The target was the DUF7344 domain-containing protein from Haloprofundus.

Target sequence: MSTNDSGRSLSPSTAFELLADPSRRGVLYVLLDSDGPIRYERLVERVLGREITPYDDRRRLHLELHHTAIPKLANSRFVEYDERTRRLRLTDPHDELRPYLRFARSMDESES

Starting minibinder sequence: SEDEEEVEELEEGMTPPTKIRLLIFALRLAIYIIRRLIKNGGDPDRIRFLIRNARLLIRFIREVIRNA

Predicted complex (target, then binder):
Amino acid sequence: MSTNDSGRSLSPSTAFELLADPSRRGVLYVLLDSDGPIRYERLVERVLGREITPYDDRRRLHLELHHTAIPKLANSRFVEYDERTRRLRLTDPHDELRPYLRFARSMDESES
Amino acid sequence: SEDEEEVEELEEGMTPPTKIRLLIFALRLAIYIIRRLIKNGGDPDRIRFLIRNARLLIRFIREVIRNA
């Protein structure tokens, strides 16, 4: 606890920076709905199926996720990307991010 | 509605300052998404939905501040 800032160190500015981008939001929603680590290829398919990103085909979405969104998420304390297994998961501290994600998700998943 | 349920779930176990910070975050994000949708010619119905959400968030923030 004393040597680790990860317990409760989420700032609102960090949450906004993580969640301002629709590709990062899509990845996080898929991870929230997963019961454990998910392979990168399946993650791409599930994000594409949510239709919340500006990318409407697999190749373009893959380029965005691989080069930008996932590196930024993996540099956060809330997502782990295991390059050896090509699996992503939410880390234990993600609970502080969860209320922010619920609000963001209600905005992305509009219901009429 | 779904938005009202999200706010109600926040009330359990949260202090007023924590609720206010989260609601302000939600408002900032809503406004940001609205601006992006307008700039990119997004669906007008979605834009209207988000504006309603922003108005509700402002009311909730004022209520939490008033009752703190």

All structures and binding outcomes below were predicted by computation rather than measured.

## Mutant 1: N53R

In the N53R mutant, predicted recognition of the target was far better than in the starting design. N53, in the binder's third helix, had made no steady target contact, whereas arginine formed a hydrogen bond to target S106. Its longer side chain probably spanned a gap that asparagine could not. This mutant became the reference, the best design so far, on which further substitutions were made and judged.

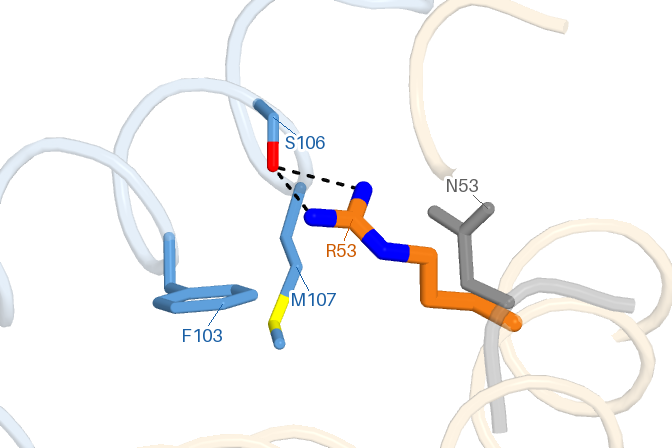
N53R near target F103, S106 and M107, with the old side chain in gray, the new one in orange and target residues in blue. These views use one predicted model apiece and draw its polar contacts as dashes; the description keeps to bonds found in a majority of the models.

## Mutant 2: D45N

D45N made little difference to predicted binding, and the reference was kept. Neither aspartate nor asparagine at this third-helix position held a contact with the target, so the negative charge appeared dispensable.

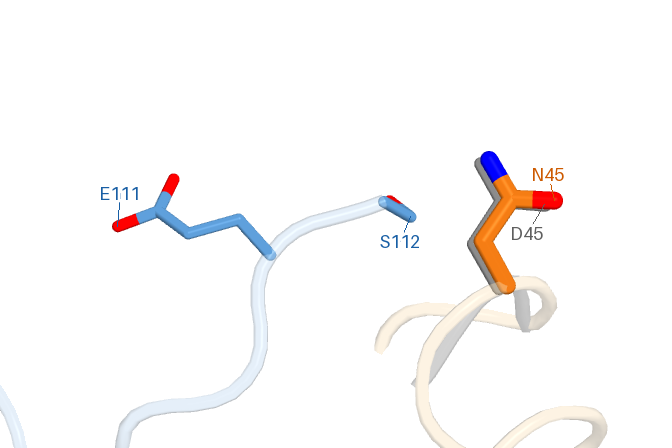
D45N, shown with target E111 and S112.

## Mutant 3: R21S

The R21S mutant's modelled engagement with the target remained steady. R21, in the binder's second helix, had rested against target P12, which the much shorter serine only grazed. That packing apparently contributed little, but removing it brought no advantage, and arginine stayed.

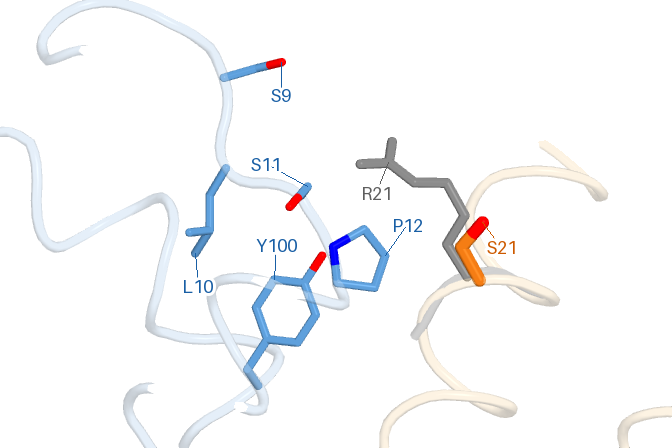
R21S beside target S9, L10, S11, P12 and Y100.

## Mutant 4: R62I

R62I seemed to leave predicted affinity intact and was not adopted. Neither side chain at this third-helix position made a lasting target contact. Elsewhere, a salt bridge between binder E9 and target R102 disappeared without evident cost.

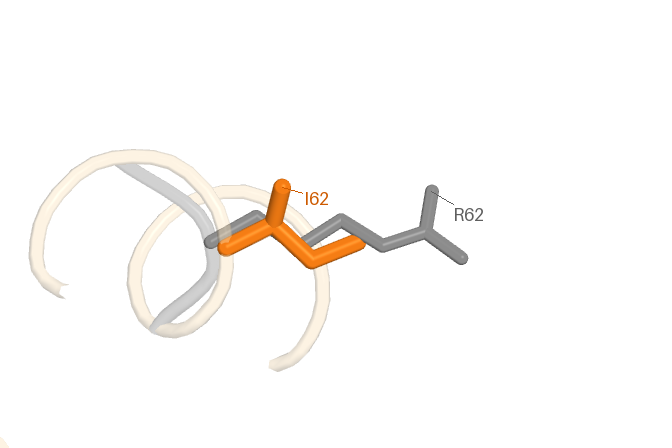
R62I, with no target residue near enough to be drawn.

## Mutant 5: R53V

The binder with R53V was predicted to fall far short of the reference. The hydrogen bond to target S106 was lost, valine found no steady contact in its place, and the binder shifted on the target. Since both asparagine and valine lacked this contact, the position appeared to need the reach and hydrogen bonding of arginine, which was retained.

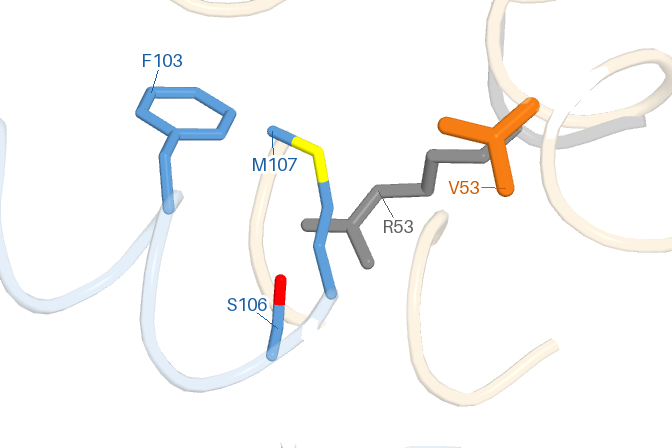
R53V with target F103, S106 and M107.

## Mutant 6: F25V

In the F25V mutant, computed recognition of the target was far poorer. F25, in the binder's second helix, had nestled against a largely hydrophobic patch formed by target A15, F16, L19 and Y100. Valine touched target P12 and kept the other partners except L19, but probably filled the space less completely than an aromatic ring. New contacts from binder M14, L29 and L57 to target P99, L19 and F103, respectively, did not compensate, so F25 stayed.

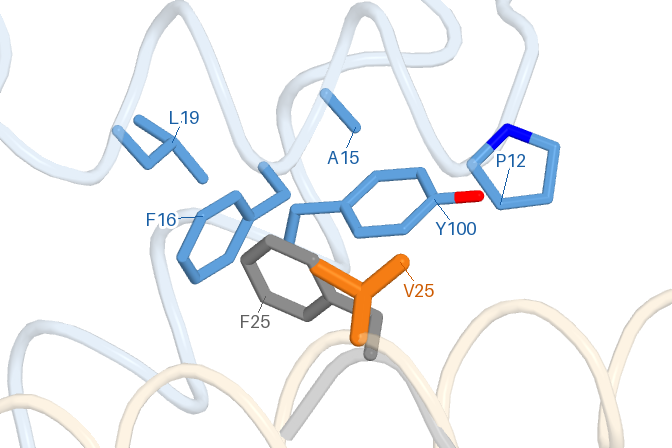
F25V among target P12, A15, F16, L19 and Y100.

## Mutant 7: I33M

I33M made predicted binding stronger. In the reference, this second-helix isoleucine had only brushed target R25 and M107, whereas methionine packed against M107, plausibly helped by its longer, flexible chain.

Contacts also changed elsewhere. Binder E9 gave up its salt bridge to target R102, instead touching F103 and hydrogen bonding to S106, while binder E11 paired with R102. Binder R46 lost its salt bridge to target D108. The gain therefore may not have been purely local. N53R/I33M became the reference.

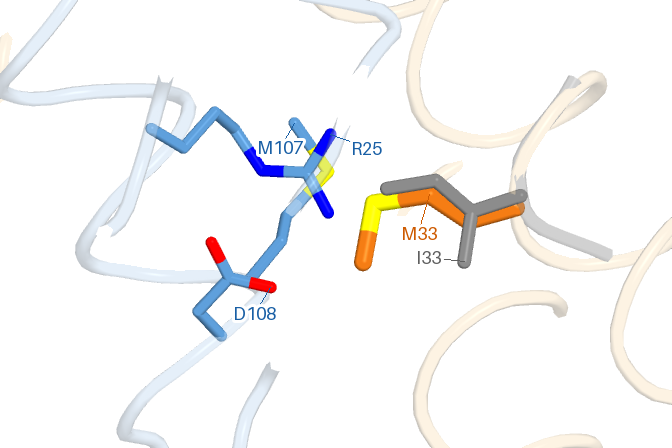
I33M near target R25, M107 and D108.

## Mutant 8: M33L

The M33L mutant's predicted engagement with the target weakened. Leucine still lay against target M107, but binder V7 lost contact with target F103, and the salt bridge from binder E11 to target R102 disappeared. Hydrophobicity alone seemed insufficient at position 33, where unbranched methionine may have fitted better than either branched residue. M33 was kept.

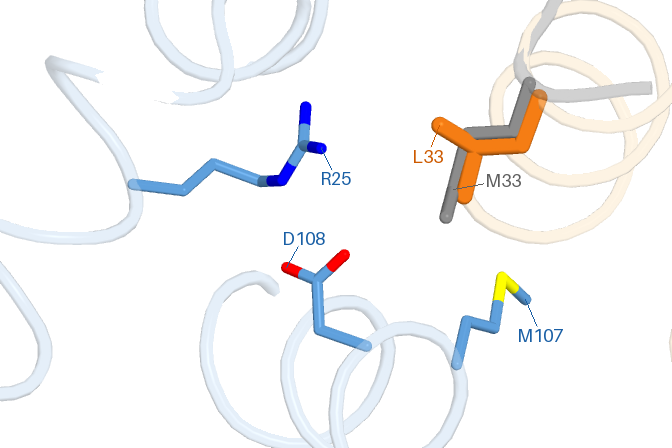
M33L near target R25, M107 and D108.

## Mutant 9: F25L

F25L seemed to diminish predicted affinity sharply and was set aside. The mutant could not be placed reliably on the target, so its contacts could not be compared with those of phenylalanine to target A15, F16, L19 and Y100. Together with F25V, the result suggested that a smaller aliphatic group could not replace the broad, flat ring.

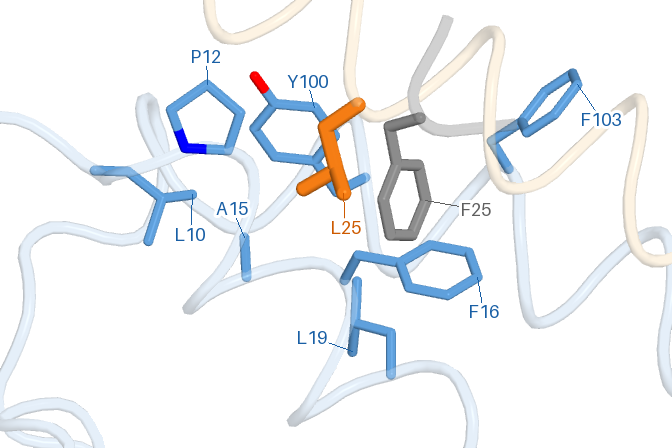
F25L with target L10, P12, A15, F16, L19, Y100 and F103.

## Mutant 10: A26I

The binder with A26I was predicted to underperform the reference by a wide margin. A26, in the binder's second helix, had sat directly against target F103. No dependable binding arrangement emerged with isoleucine, possibly because the helix approached the target too closely to admit a larger side chain. Alanine remained.

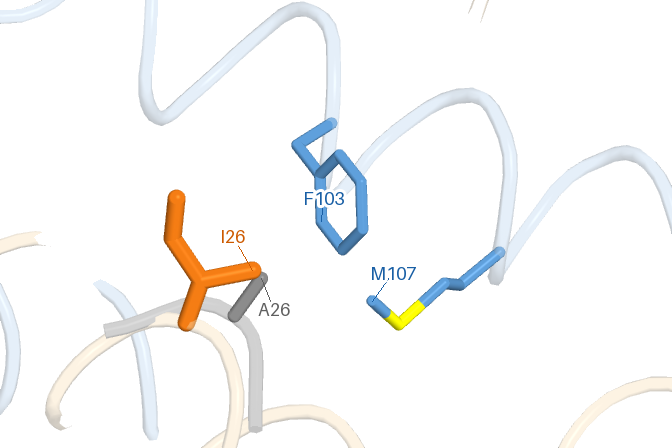
A26I beside target F103 and M107.

## Mutant 11: R28K

In the R28K mutant, modelled recognition of the target was intact. Arginine and lysine at this second-helix position both leaned on target F16. Each carries a positive charge on a long aliphatic stem, which probably made them interchangeable here. The reference did not change.

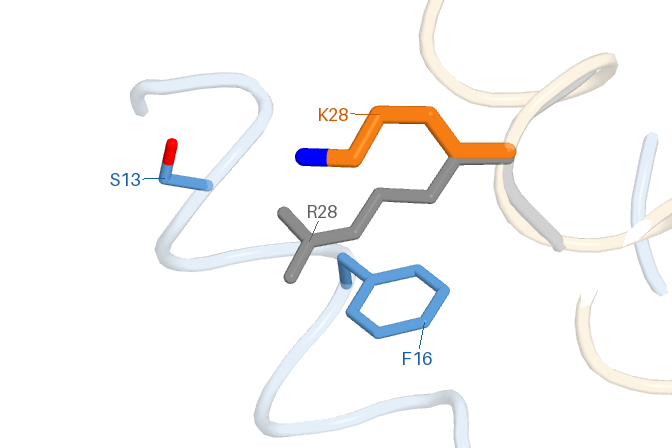
R28K with target S13 and F16.

## Mutant 12: E11M

E11M strengthened predicted binding. This first-helix position exchanged a salt bridge with target R102 for packing against target F103. Binder L10, M14 and F25 gained contacts with target R102, P99 and P12, respectively, while binder E9 let go of target R102, F103 and S106.

Exposed salt bridges often contribute little because water competes for both charges, so covering more nonpolar surface may have been the better trade. N53R/I33M/E11M became the reference.

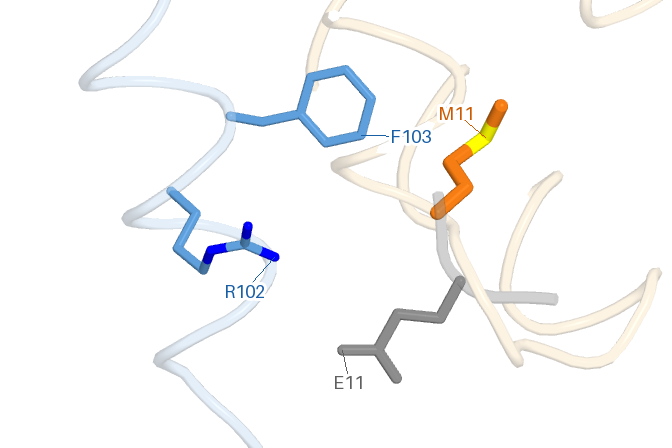
E11M next to target R102 and F103.

## Mutant 13: L29P

The L29P mutant's computed engagement with the target fell steeply, and leucine was retained. Binder L29 had contacted target F16, A104 and M107, but the proline mutant yielded no trustworthy complex. Proline lacks the backbone amide hydrogen needed within a helix and probably distorted the binder's second helix, which carried much of the interface.

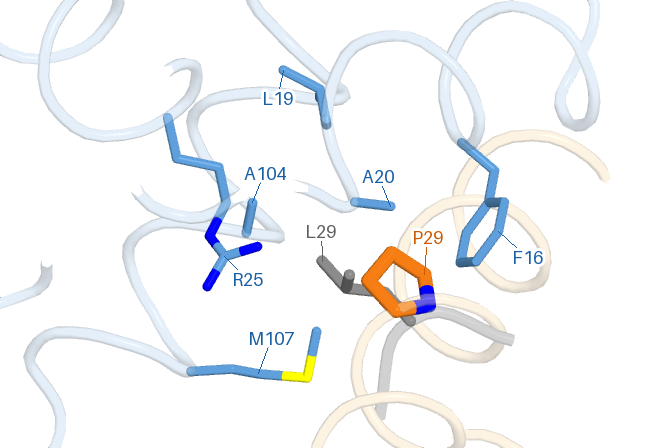
L29P laid onto the reference's pose, with target F16, L19, A20, R25, A104 and M107.

## Mutant 14: L57I

L57I appeared to preserve predicted affinity and was not carried forward. Both isomers reached target F103 from the binder's third helix. Binder L23 gained contact with that ring as binder M11 lost it, suggesting that nearby hydrophobic side chains could cover it in more than one way.

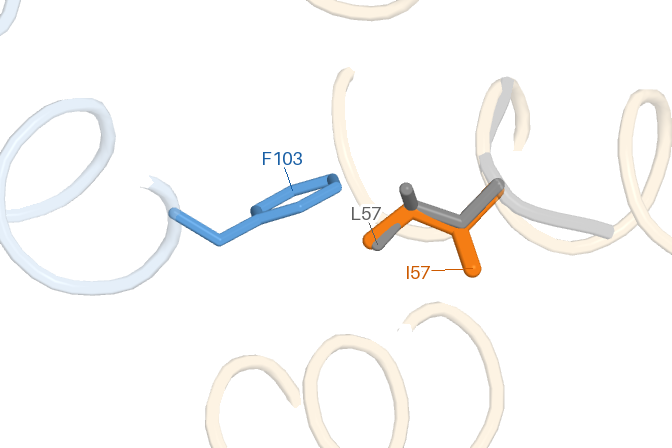
L57I beside target F103.

## Mutant 15: A26Y

The binder with A26Y was expected to bind far more weakly than the reference. Tyrosine kept alanine's contact with target F103, added packing against M107, and formed hydrogen bonds to S106 and the F103 backbone. However, binder V7, M14 and R53 lost their packing against target F103, P99 and M107, respectively. Considered alongside A26I, this suggested that bulk at position 26 disturbed the surrounding fit, even when the new side chain made contacts of its own. Alanine was again kept.

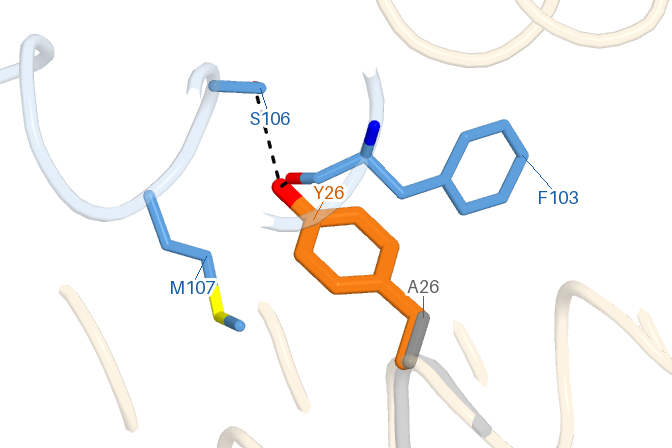
A26Y with target F103, S106 and M107.

## Mutant 16: L22R

In the L22R mutant, predicted recognition of the target was about the same. From the binder's second helix, arginine preserved leucine's packing against target P99, Y100 and F103, presumably through its aliphatic stem, and added a hydrogen bond to Y100. Binder L23 and F25 gained contact with target F103, while binder V7 lost it and binder M14 left target P99. These changes may have offset one another, and the reference stood.

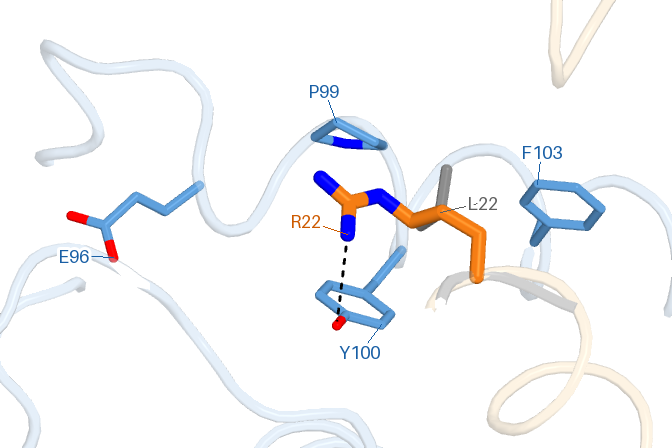
L22R near target E96, P99, Y100 and F103.

## Mutant 17: L29M

L29M left computed binding essentially unchanged and was not adopted. Methionine retained leucine's contacts with target F16 and M107, and reached L19 and A20 instead of A104. Unlike proline, it offered a hydrophobic side chain compatible with a helix, which seemed sufficient here.

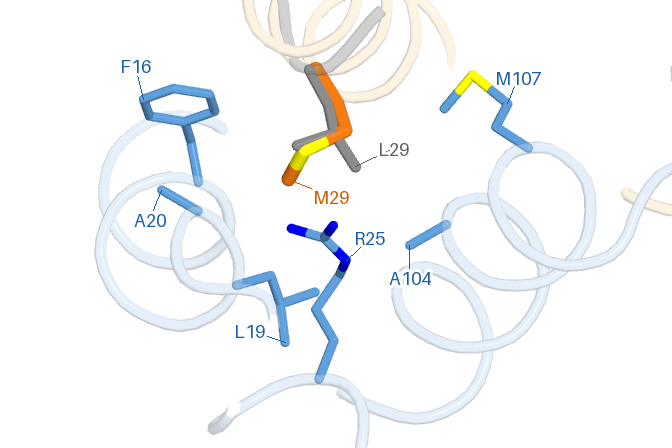
L29M among target F16, L19, A20, R25, A104 and M107.

## The final design

The best design of the series carried E11M/I33M/N53R. It was predicted to bind far better than the starting minibinder, and its interface was modelled with confidence.

Final sequence: SEDEEEVEELMEGMTPPTKIRLLIFALRLAIYMIRRLIKNGGDPDRIRFLIRRARLLIRFIREVIRNA

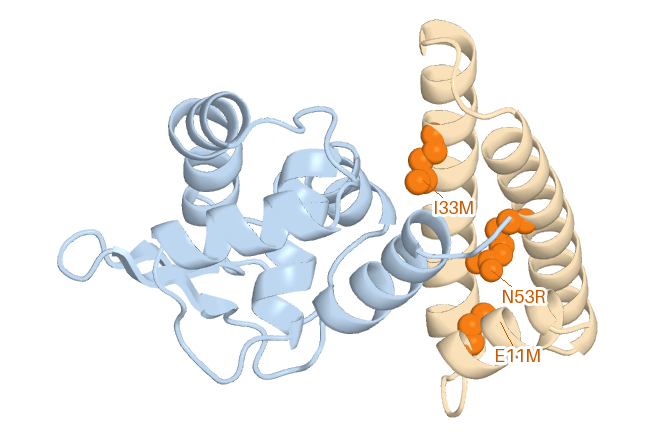
The final complex, with the target in pale blue, the binder in pale orange and the E11M/I33M/N53R side chains as orange spheres.

The predictions favored a largely hydrophobic interface centered on the binder's second helix, lying across target F16, Y100, F103 and M107. That helix did best with an aromatic phenylalanine at 25, a small alanine at 26, leucine or methionine at 29, and a flexible methionine at 33. On either side, the models preferred methionine to glutamate at binder position 11, beside target F103, and strongly preferred arginine at 53, long enough to hydrogen bond to target S106 and lie against M107.

Binder positions 22, 28 and 57 accepted replacements that preserved their packing, while the substitutions at 21, 45 and 62 mattered little. The changes to avoid in the binder, according to the predictions, were smaller aliphatic residues at 25, bulk at 26, proline at 29, branched side chains at 33 and short ones at 53.